Researcher: What surface of the target does the binder cover?

Modeller: A patch made mostly of loops and neighbouring strands on a bacterial 8-oxo-dGTP diphosphatase. The binder is a nanobody, whose three recognition loops are called CDRs. All structures and outcomes here are computed, and only experiments could confirm them.

Researcher: The target sequence is: MLPIIVTAAILREGETVLITRRPLQSKHGGLWEFPGGKLDPNETPQEGLRRELREELGIDSEVGDIFEVVYFRYPQTPVLILAYECRHLDGVIQNIEVSEHRWVPVTELHRYDILPADAPIIARLQR

The starting nanobody is: QVQLQESGGGLVQAGGSLRLSCAASGSVSSIITMGWYRQAPGKEREFVAGISRSGTTEYADSVKGRFTISRDNAKNTVYLQMNSLKPEDTAVYYCAVIDAGMGPGSSSGDDDFDYWGQGTQVTVSS

The two are predicted to dock like this:
Amino acid sequence: MLPIIVTAAILREGETVLITRRPLQSKHGGLWEFPGGKLDPNETPQEGLRRELREELGIDSEVGDIFEVVYFRYPQTPVLILAYECRHLDGVIQNIEVSEHRWVPVTELHRYDILPADAPIIARLQR
Amino acid sequence: QVQLQESGGGLVQAGGSLRLSCAASGSVSSIITMGWYRQAPGKEREFVAGISRSGTTEYADSVKGRFTISRDNAKNTVYLQMNSLKPEDTAVYYCAVIDAGMGPGSSSGDDDFDYWGQGTQVTVSS
């Protein structure tokens, strides 16, 4: 089975990184994640990630280099996460399609119920 | 491998109160979000309230200010305190949970919760 391709943004301010929480009634609701989402047809991962950041948070962003690639095997569907370094260019962060956002020190990420598939991203952030 | 058991439904006069409970058992360590949906006769199932493991809550607009969701993480039990009940609150109430270990499904619709209870009837007489 081919994995679902998912993008994720590593947005930093100093020693903090941005995480968002899904609405409680959505899939994985109540879990925290790095902002992003599934690719739509006919878009590059970078285009998809910029779209997701605008849709979820109302911001314009620059998508830079790949930060980490994670293959994760959920029981029913594997995912392939393409995590990119990103920079906030414009817009005030709003909770449009997320229930909450937070700038969290990378050393404090363990305090949050973060998606299991994001563990390698967290590990790399803390190196 | 999660089993959900609802209780606390019944018949109540308009303006009255009920408290629903739902205990989760089985493989409960990865339950993140617990919540309640309801379905009235001839209507689609609708979200009522949800609560995350950290205690953050969300409510449908139709119940805000009247219903309160809470949970006991040690008992893996979610509660719905329903005050100021109205005849339009009459429905079967379903407990549901989100499990961090379950992956994305093919559906993005109303089946985003991973496990569902059998439901408990709430009837509010005028």
């Amino acid at each position: 089975m081919l994995p679902i391709i998912v993008t994720a943004a590593i947005l930093r301010e100093g020693e903090t990184v941005l995480i968002t929480r899904r609405p409680l009634q959505s899939k994985h609701g109540g879990l925290w994640e790095f902002p992003g989402g599934k690719l739509d047809p006919n878009e590059t991962p970078q285009e998809g990630l910029r779209r997701e950041l605008r849709e979820e948070l109302g911001i314009d962003s620059e998508v830079g280099d790949i930060f980490e690639v994670v293959y994760f095997r959920y029981p029913q569907t594997p995912v392939l996460i393409l995590a990119y370094e990103c920079r906030h260019l414009d817009g005030v962060i709003q909770n449009i399609e997320v229930s909450e956002h937070r700038w969290v020190p990378v050393t404090e990420l363990h305090r949050y119920d973060i998606l299991p598939a994001d563990a390698p991203i967290i590990a790399r952030l803390q190196r | 491998q999660v089993q959900l058991q609802e209780s606390g439904g019944g018949l109540v006069q308009a303006g009255g109160s009920l408290r629903l409970s739902c205990a989760a058992s089985g493989s409960v360590s990865s339950i993140i979000t617990m919540g309640w949906y309801r379905q009235a006769p001839g209507k689609e199932r609708e979200f009522v309230a949800g609560i995350s493991r950290s205690g953050t809550t969300e409510y449908a607009d139709s119940v805000k200010g009247r219903f309160t969701i809470s949970r006991d993480n040690a008992k893996n039990t979610v509660y719905l305190q329903m005050n100021s009940l109205k005849p339009e609150d009459t429905a079967v109430y379903y407990c549901a949970v989100i499990d961090a270990g379950m992956g994305p499904g093919s559906s993005s619709g109303d089946d985003d919760f991973d496990y569902w209870g059998q439901g408990t009837q709430v009837t509010v007489s005028s």

How do they meet?

Modeller: With both chains numbered sequentially, without an antibody scheme, all three CDRs gather around target residues R21 to L31. Binder R53 also forms a salt bridge with target D113.

Researcher: Is the variant with I51V, A100N and D112N predicted to improve on the start?

Modeller: Yes, it is an improvement, and becomes the running best. In CDR3, D112 only rests against target S26, while N112 also meets K27 and hydrogen bonds to the Q25 backbone. An amide can donate a bond that a carboxylate cannot, which may help, though no swap is isolated. Binder position 51 still grazes target L24, and position 100 loosens against target L31 and P116.

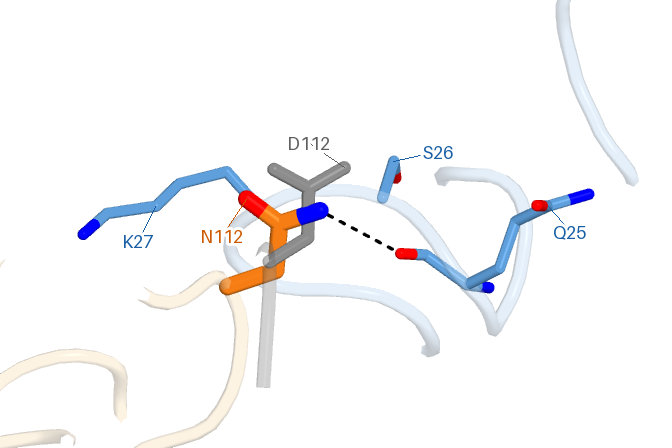
D112N beside target Q25, S26 and K27, with the old side chain gray, the new one orange and target residues blue. Each close-up shows one of several predicted models, with close polar atoms joined by dashes; the description keeps to bonds found in a majority of the models.

Researcher: Are N100A, G103P and N112D bad news for binding?

Modeller: Yes, predicted binding suffers badly, and no reliable complex emerges. Two swaps restore starting residues, removing the amide that bonds to target Q25. Proline also stiffens CDR3 where G103 skims target P75 and Q76. Since the start docks with A100 and D112, the proline is a plausible culprit.

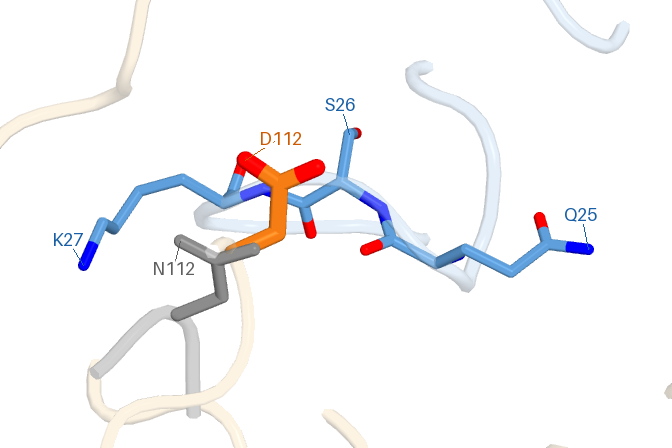
N112D beside target Q25, S26 and K27.

Researcher: With S52I, T56D and E58M, is binding better, worse or the same?

Modeller: Far worse than the running best, by prediction. These CDR2 swaps replace a serine against target L24, a threonine bonded to target R21 and a glutamate bonded to the L24 backbone. Methionine cannot replace that bond and isoleucine may crowd the site, but the variant's placement is too uncertain to tell.

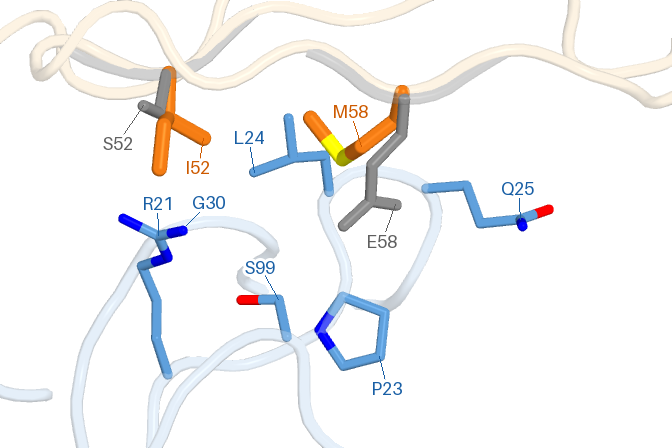
E58M and S52I overlaid on the earlier pose, near target R21, P23 and L24.

Researcher: Do T56G, I98H and G109E hurt binding?

Modeller: No, predicted binding is essentially unchanged, so the running best stays. In CDR3, I98 lies against target H28 and G29, whereas H98 bonds to the target backbone at L24 and S26. Meanwhile G56 gives up the bond to target R21, binder N112 loses its bond to target Q25, and E109 only brushes target K27. Gains and losses may cancel.

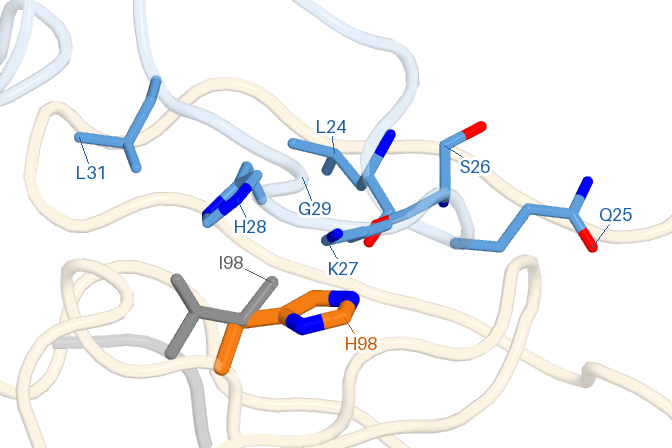
I98H beside target residues L24 to G29.

Researcher: Does S52R alone weaken binding?

Modeller: Yes, the predicted drop is large, leaving no dependable binding arrangement. The small CDR2 serine sits against target L24, and a long, charged arginine probably lacks room there.

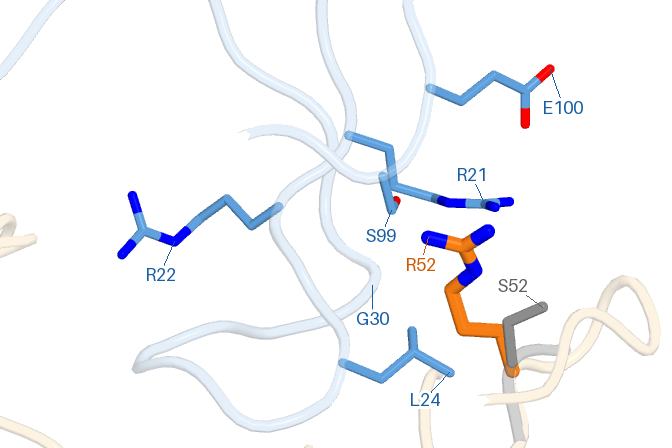
S52R overlaid on the earlier pose, near target R21, L24 and E100.

Researcher: Is it correct that the variant with I98Y, G101V and D111A outperforms the running best?

Modeller: No, it is predicted to underperform severely, with no settled placement. In CDR3, I98 meets target H28 and G29, G101 skims target H28, L31 and Y74, and the D111 backbone bonds to target K27. Tyrosine and valine may crowd this region, although their effects cannot be separated from losing the aspartate.

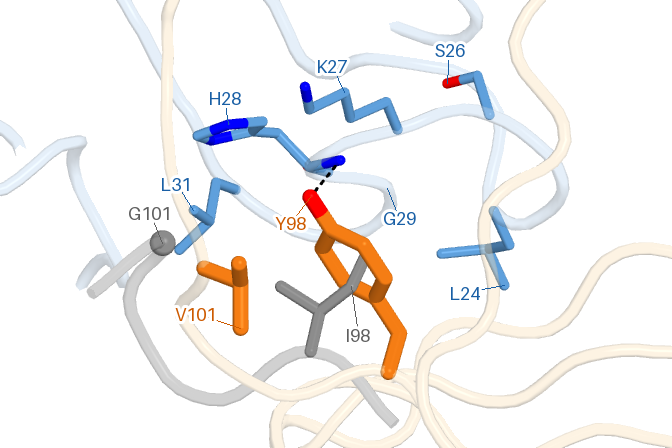
I98Y and G101V near target H28, G29 and L31.

Researcher: Are S52R, G101T and G105A predicted to be an improvement?

Modeller: No, a large step backward, without a trustworthy complex. Arginine again replaces the serine against target L24, which could explain this round by itself. That leaves little to learn about the two CDR3 glycines, which touch the target only lightly.

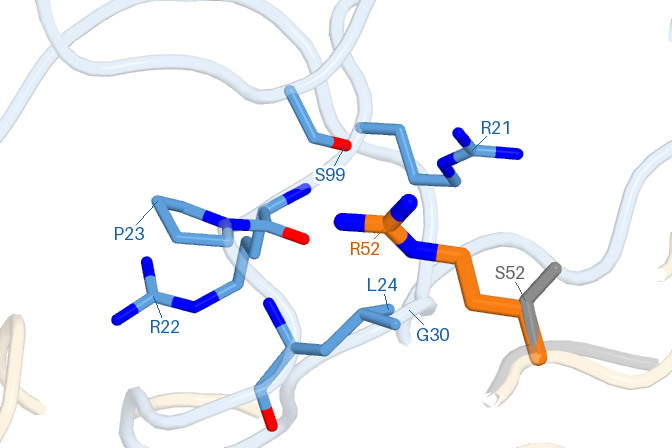
S52R overlaid on the earlier pose, near target R21, P23 and L24.

Researcher: Is F113Y bad news for binding?

Modeller: No, good news: predicted binding rises sharply, and this becomes the running best. In CDR3, F113 lies against target Q25. Y113 keeps that contact, adds packing against target L24 and hydrogen bonds to its backbone. The only chemical difference is a hydroxyl, so the gain probably comes from anchoring an already well placed ring.

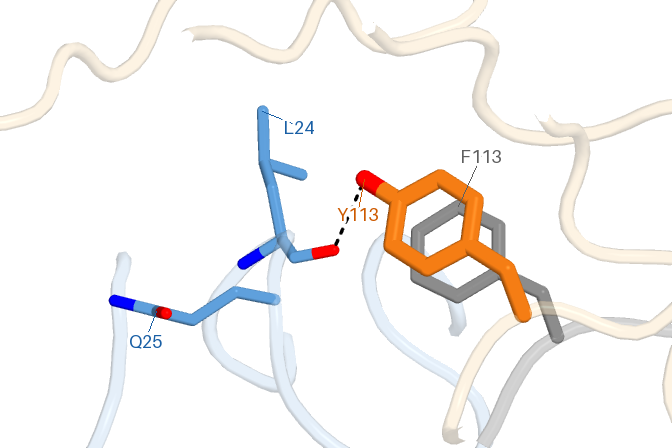
F113Y beside target L24 and Q25.

Researcher: Is Y113V better, worse or the same as the running best?

Modeller: Far worse in the prediction, which cannot place the binder reliably. Valine has neither the ring that covers target L24 and Q25 nor the hydroxyl that bonds to the backbone. The position appears to need reach as well as a polar tip.

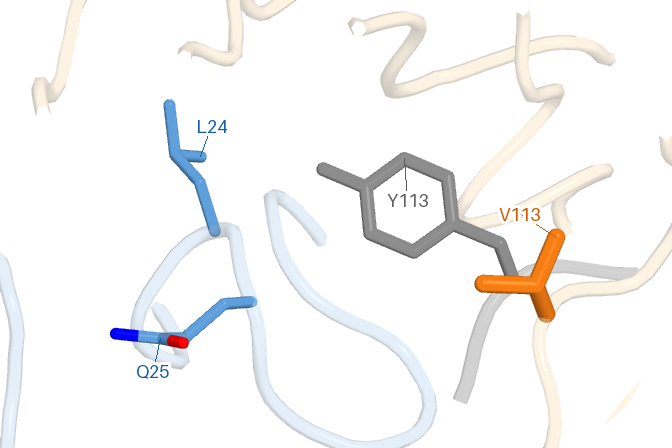
Y113V overlaid on the earlier pose, beside target L24 and Q25.

Researcher: Do G50Q, S52A and G105Y hurt binding?

Modeller: Yes, they hurt predicted binding greatly, and no clear docking remains. In CDR2, G50 and S52 lie by target L24, while G105 in CDR3 brushes target Q76. Replacing glycines with large residues could cause crowding or reshape the loops, but no single swap can be blamed.

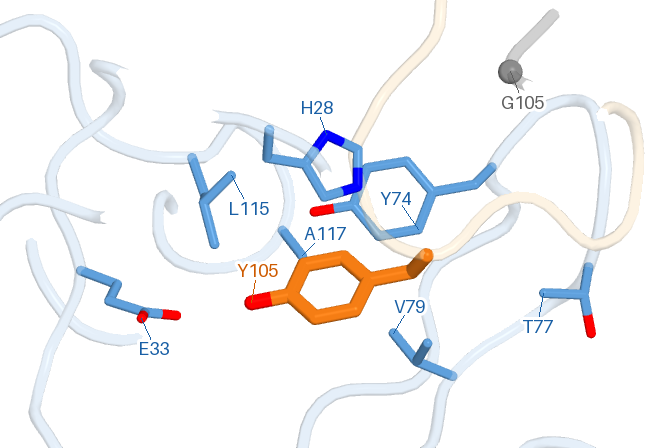
G105Y overlaid on the earlier pose, near target H28, Y74 and V79.

Researcher: Do M102I, P104H and N112Q weaken binding?

Modeller: Yes, drastically as modelled, leaving the complex unresolved. In CDR3, M102 nestles against target F72, P75 and P116, the P104 backbone bonds to target Q76, and N112 bonds to target Q25. Branched isoleucine may fit less well than flexible methionine, histidine removes proline's constraint, and glutamine may overshoot the bond.

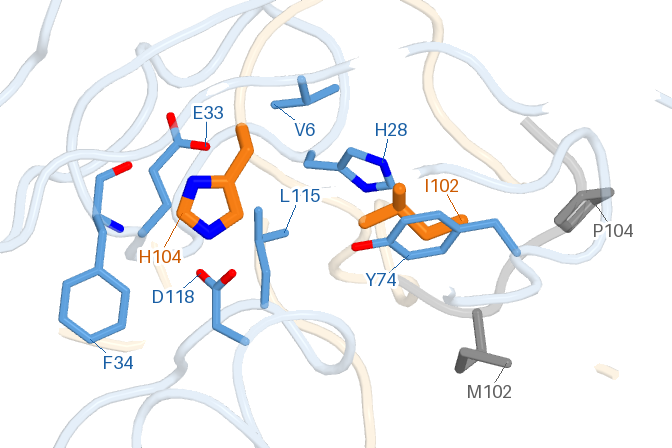
P104H and M102I overlaid on the earlier pose, near target H28, Y74 and L115.

Researcher: Is it correct that the variant with T57M, S106N and G109K outperforms the running best?

Modeller: Yes, it is predicted to outperform it, and all three swaps carry forward. In CDR2, position 57 grazes target L24 before and after. In CDR3, position 106 loses a faint contact with target Q76, and K109 gains one with target K27. Elsewhere, binder R53 adds packing against target D113 and the binder's D111 backbone bonds to K27, while binder S52 and P104 lose contacts. These mixed changes do not clearly explain the gain.

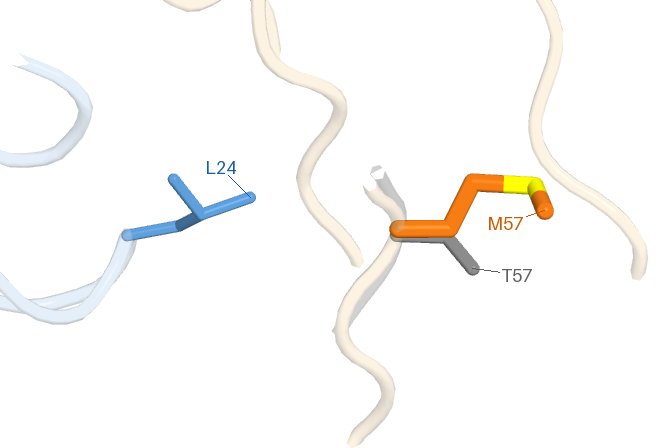
T57M beside target L24.

Researcher: Are R53F, T56I and D111G predicted to be an improvement?

Modeller: No, a big step backward, with no credible bound structure. Hydrophobic side chains in CDR2 cannot keep the R53 salt bridge to target D113 or the T56 hydrogen bond to target R21. Glycine might also loosen CDR3 where D111 bonds to target K27. The round with T56G loses the R21 bond at no net cost, so that loss alone seems an unlikely explanation.

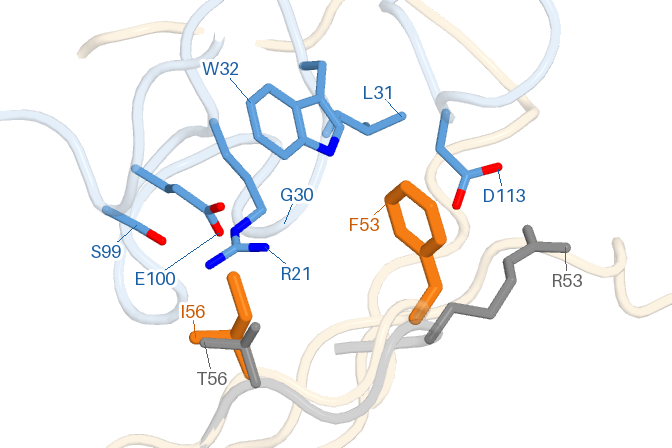
T56I and R53F overlaid on the earlier pose, near target R21 and D113.

Researcher: Are T33R, T56M and E58V bad news for binding?

Modeller: Yes, predicted binding suffers heavily, and the binder finds no definite position. In CDR1, T33 rests on target L24 and bonds to the G29 backbone, a spot where arginine may be too long. The CDR2 swaps also remove the groups that bond to target R21 and L24, so several losses may add up.

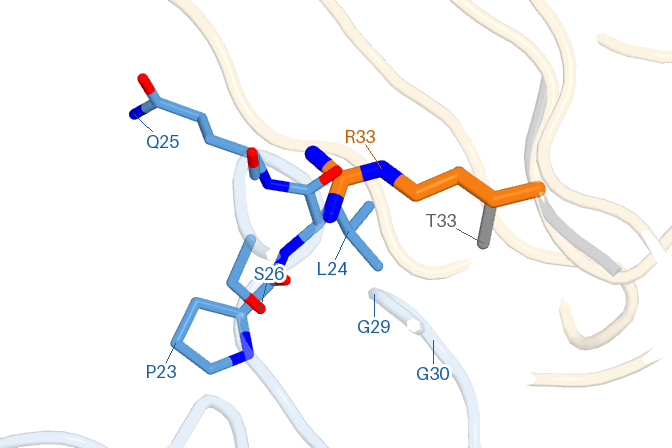
T33R overlaid on the earlier pose, near target L24 and G29.

Researcher: Is G101T alone better, worse or the same?

Modeller: Worse by prediction, so the running best stays. Like the glycine, T101 only skims target Y74 and P75. However, binder M102 comes away from target F72 and Y74, even as it gains a backbone bond to target H28 and binder N100 gains packing. Threonine probably bends CDR3 into a less favorable shape.

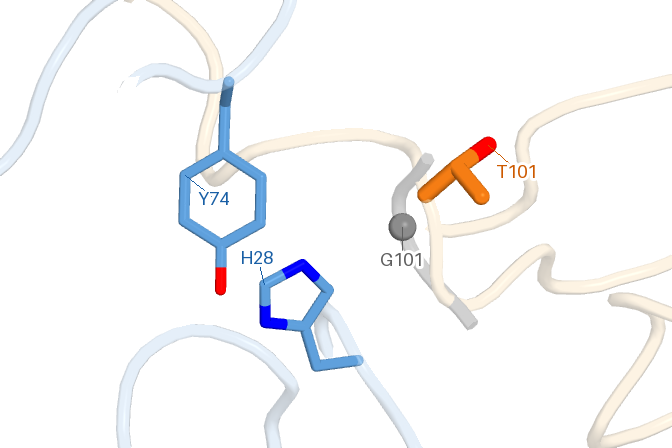
G101T beside target H28 and Y74.

Researcher: Which design is best overall?

Modeller: The one carrying I51V, T57M, A100N, S106N, G109K, D112N and F113Y. It is predicted to bind far better than the start, with a confidently modelled interface. Its sequence is: QVQLQESGGGLVQAGGSLRLSCAASGSVSSIITMGWYRQAPGKEREFVAGVSRSGTMEYADSVKGRFTISRDNAKNTVYLQMNSLKPEDTAVYYCAVIDNGMGPGNSSKDDNYDYWGQGTQVTVSS

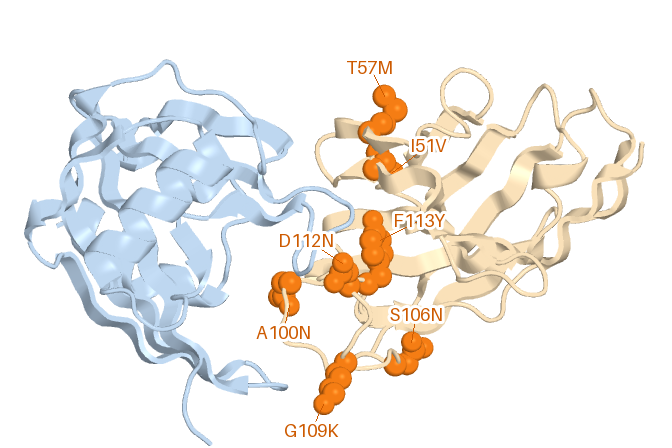
The final complex, with the target pale blue, the binder pale orange and side chains that differ from the start as orange spheres.

Researcher: What does this target want from a binder?

Modeller: The predictions favor side chains that both cover the target's L24 to G29 stretch and hydrogen bond to its backbone. Tyrosine at binder position 113 is the clearest case, with binder T33, E58 and N112 following the same pattern. Around them, the favored design keeps hydrophobic I32 against target L31, I98 against target H28 and G29, and M102 against target F72, Y74, P75 and P116, while positively charged R53 pairs with target D113.

They also favor keeping binder position 52 small and 101 as glycine. Single swaps argue against arginine at 52, threonine at 101 and valine at 113. Grouped swaps suggest, less firmly, avoiding hydrophobic replacements for CDR2's polar contacts and added bulk or rigidity at binder glycines 50, 103 and 105.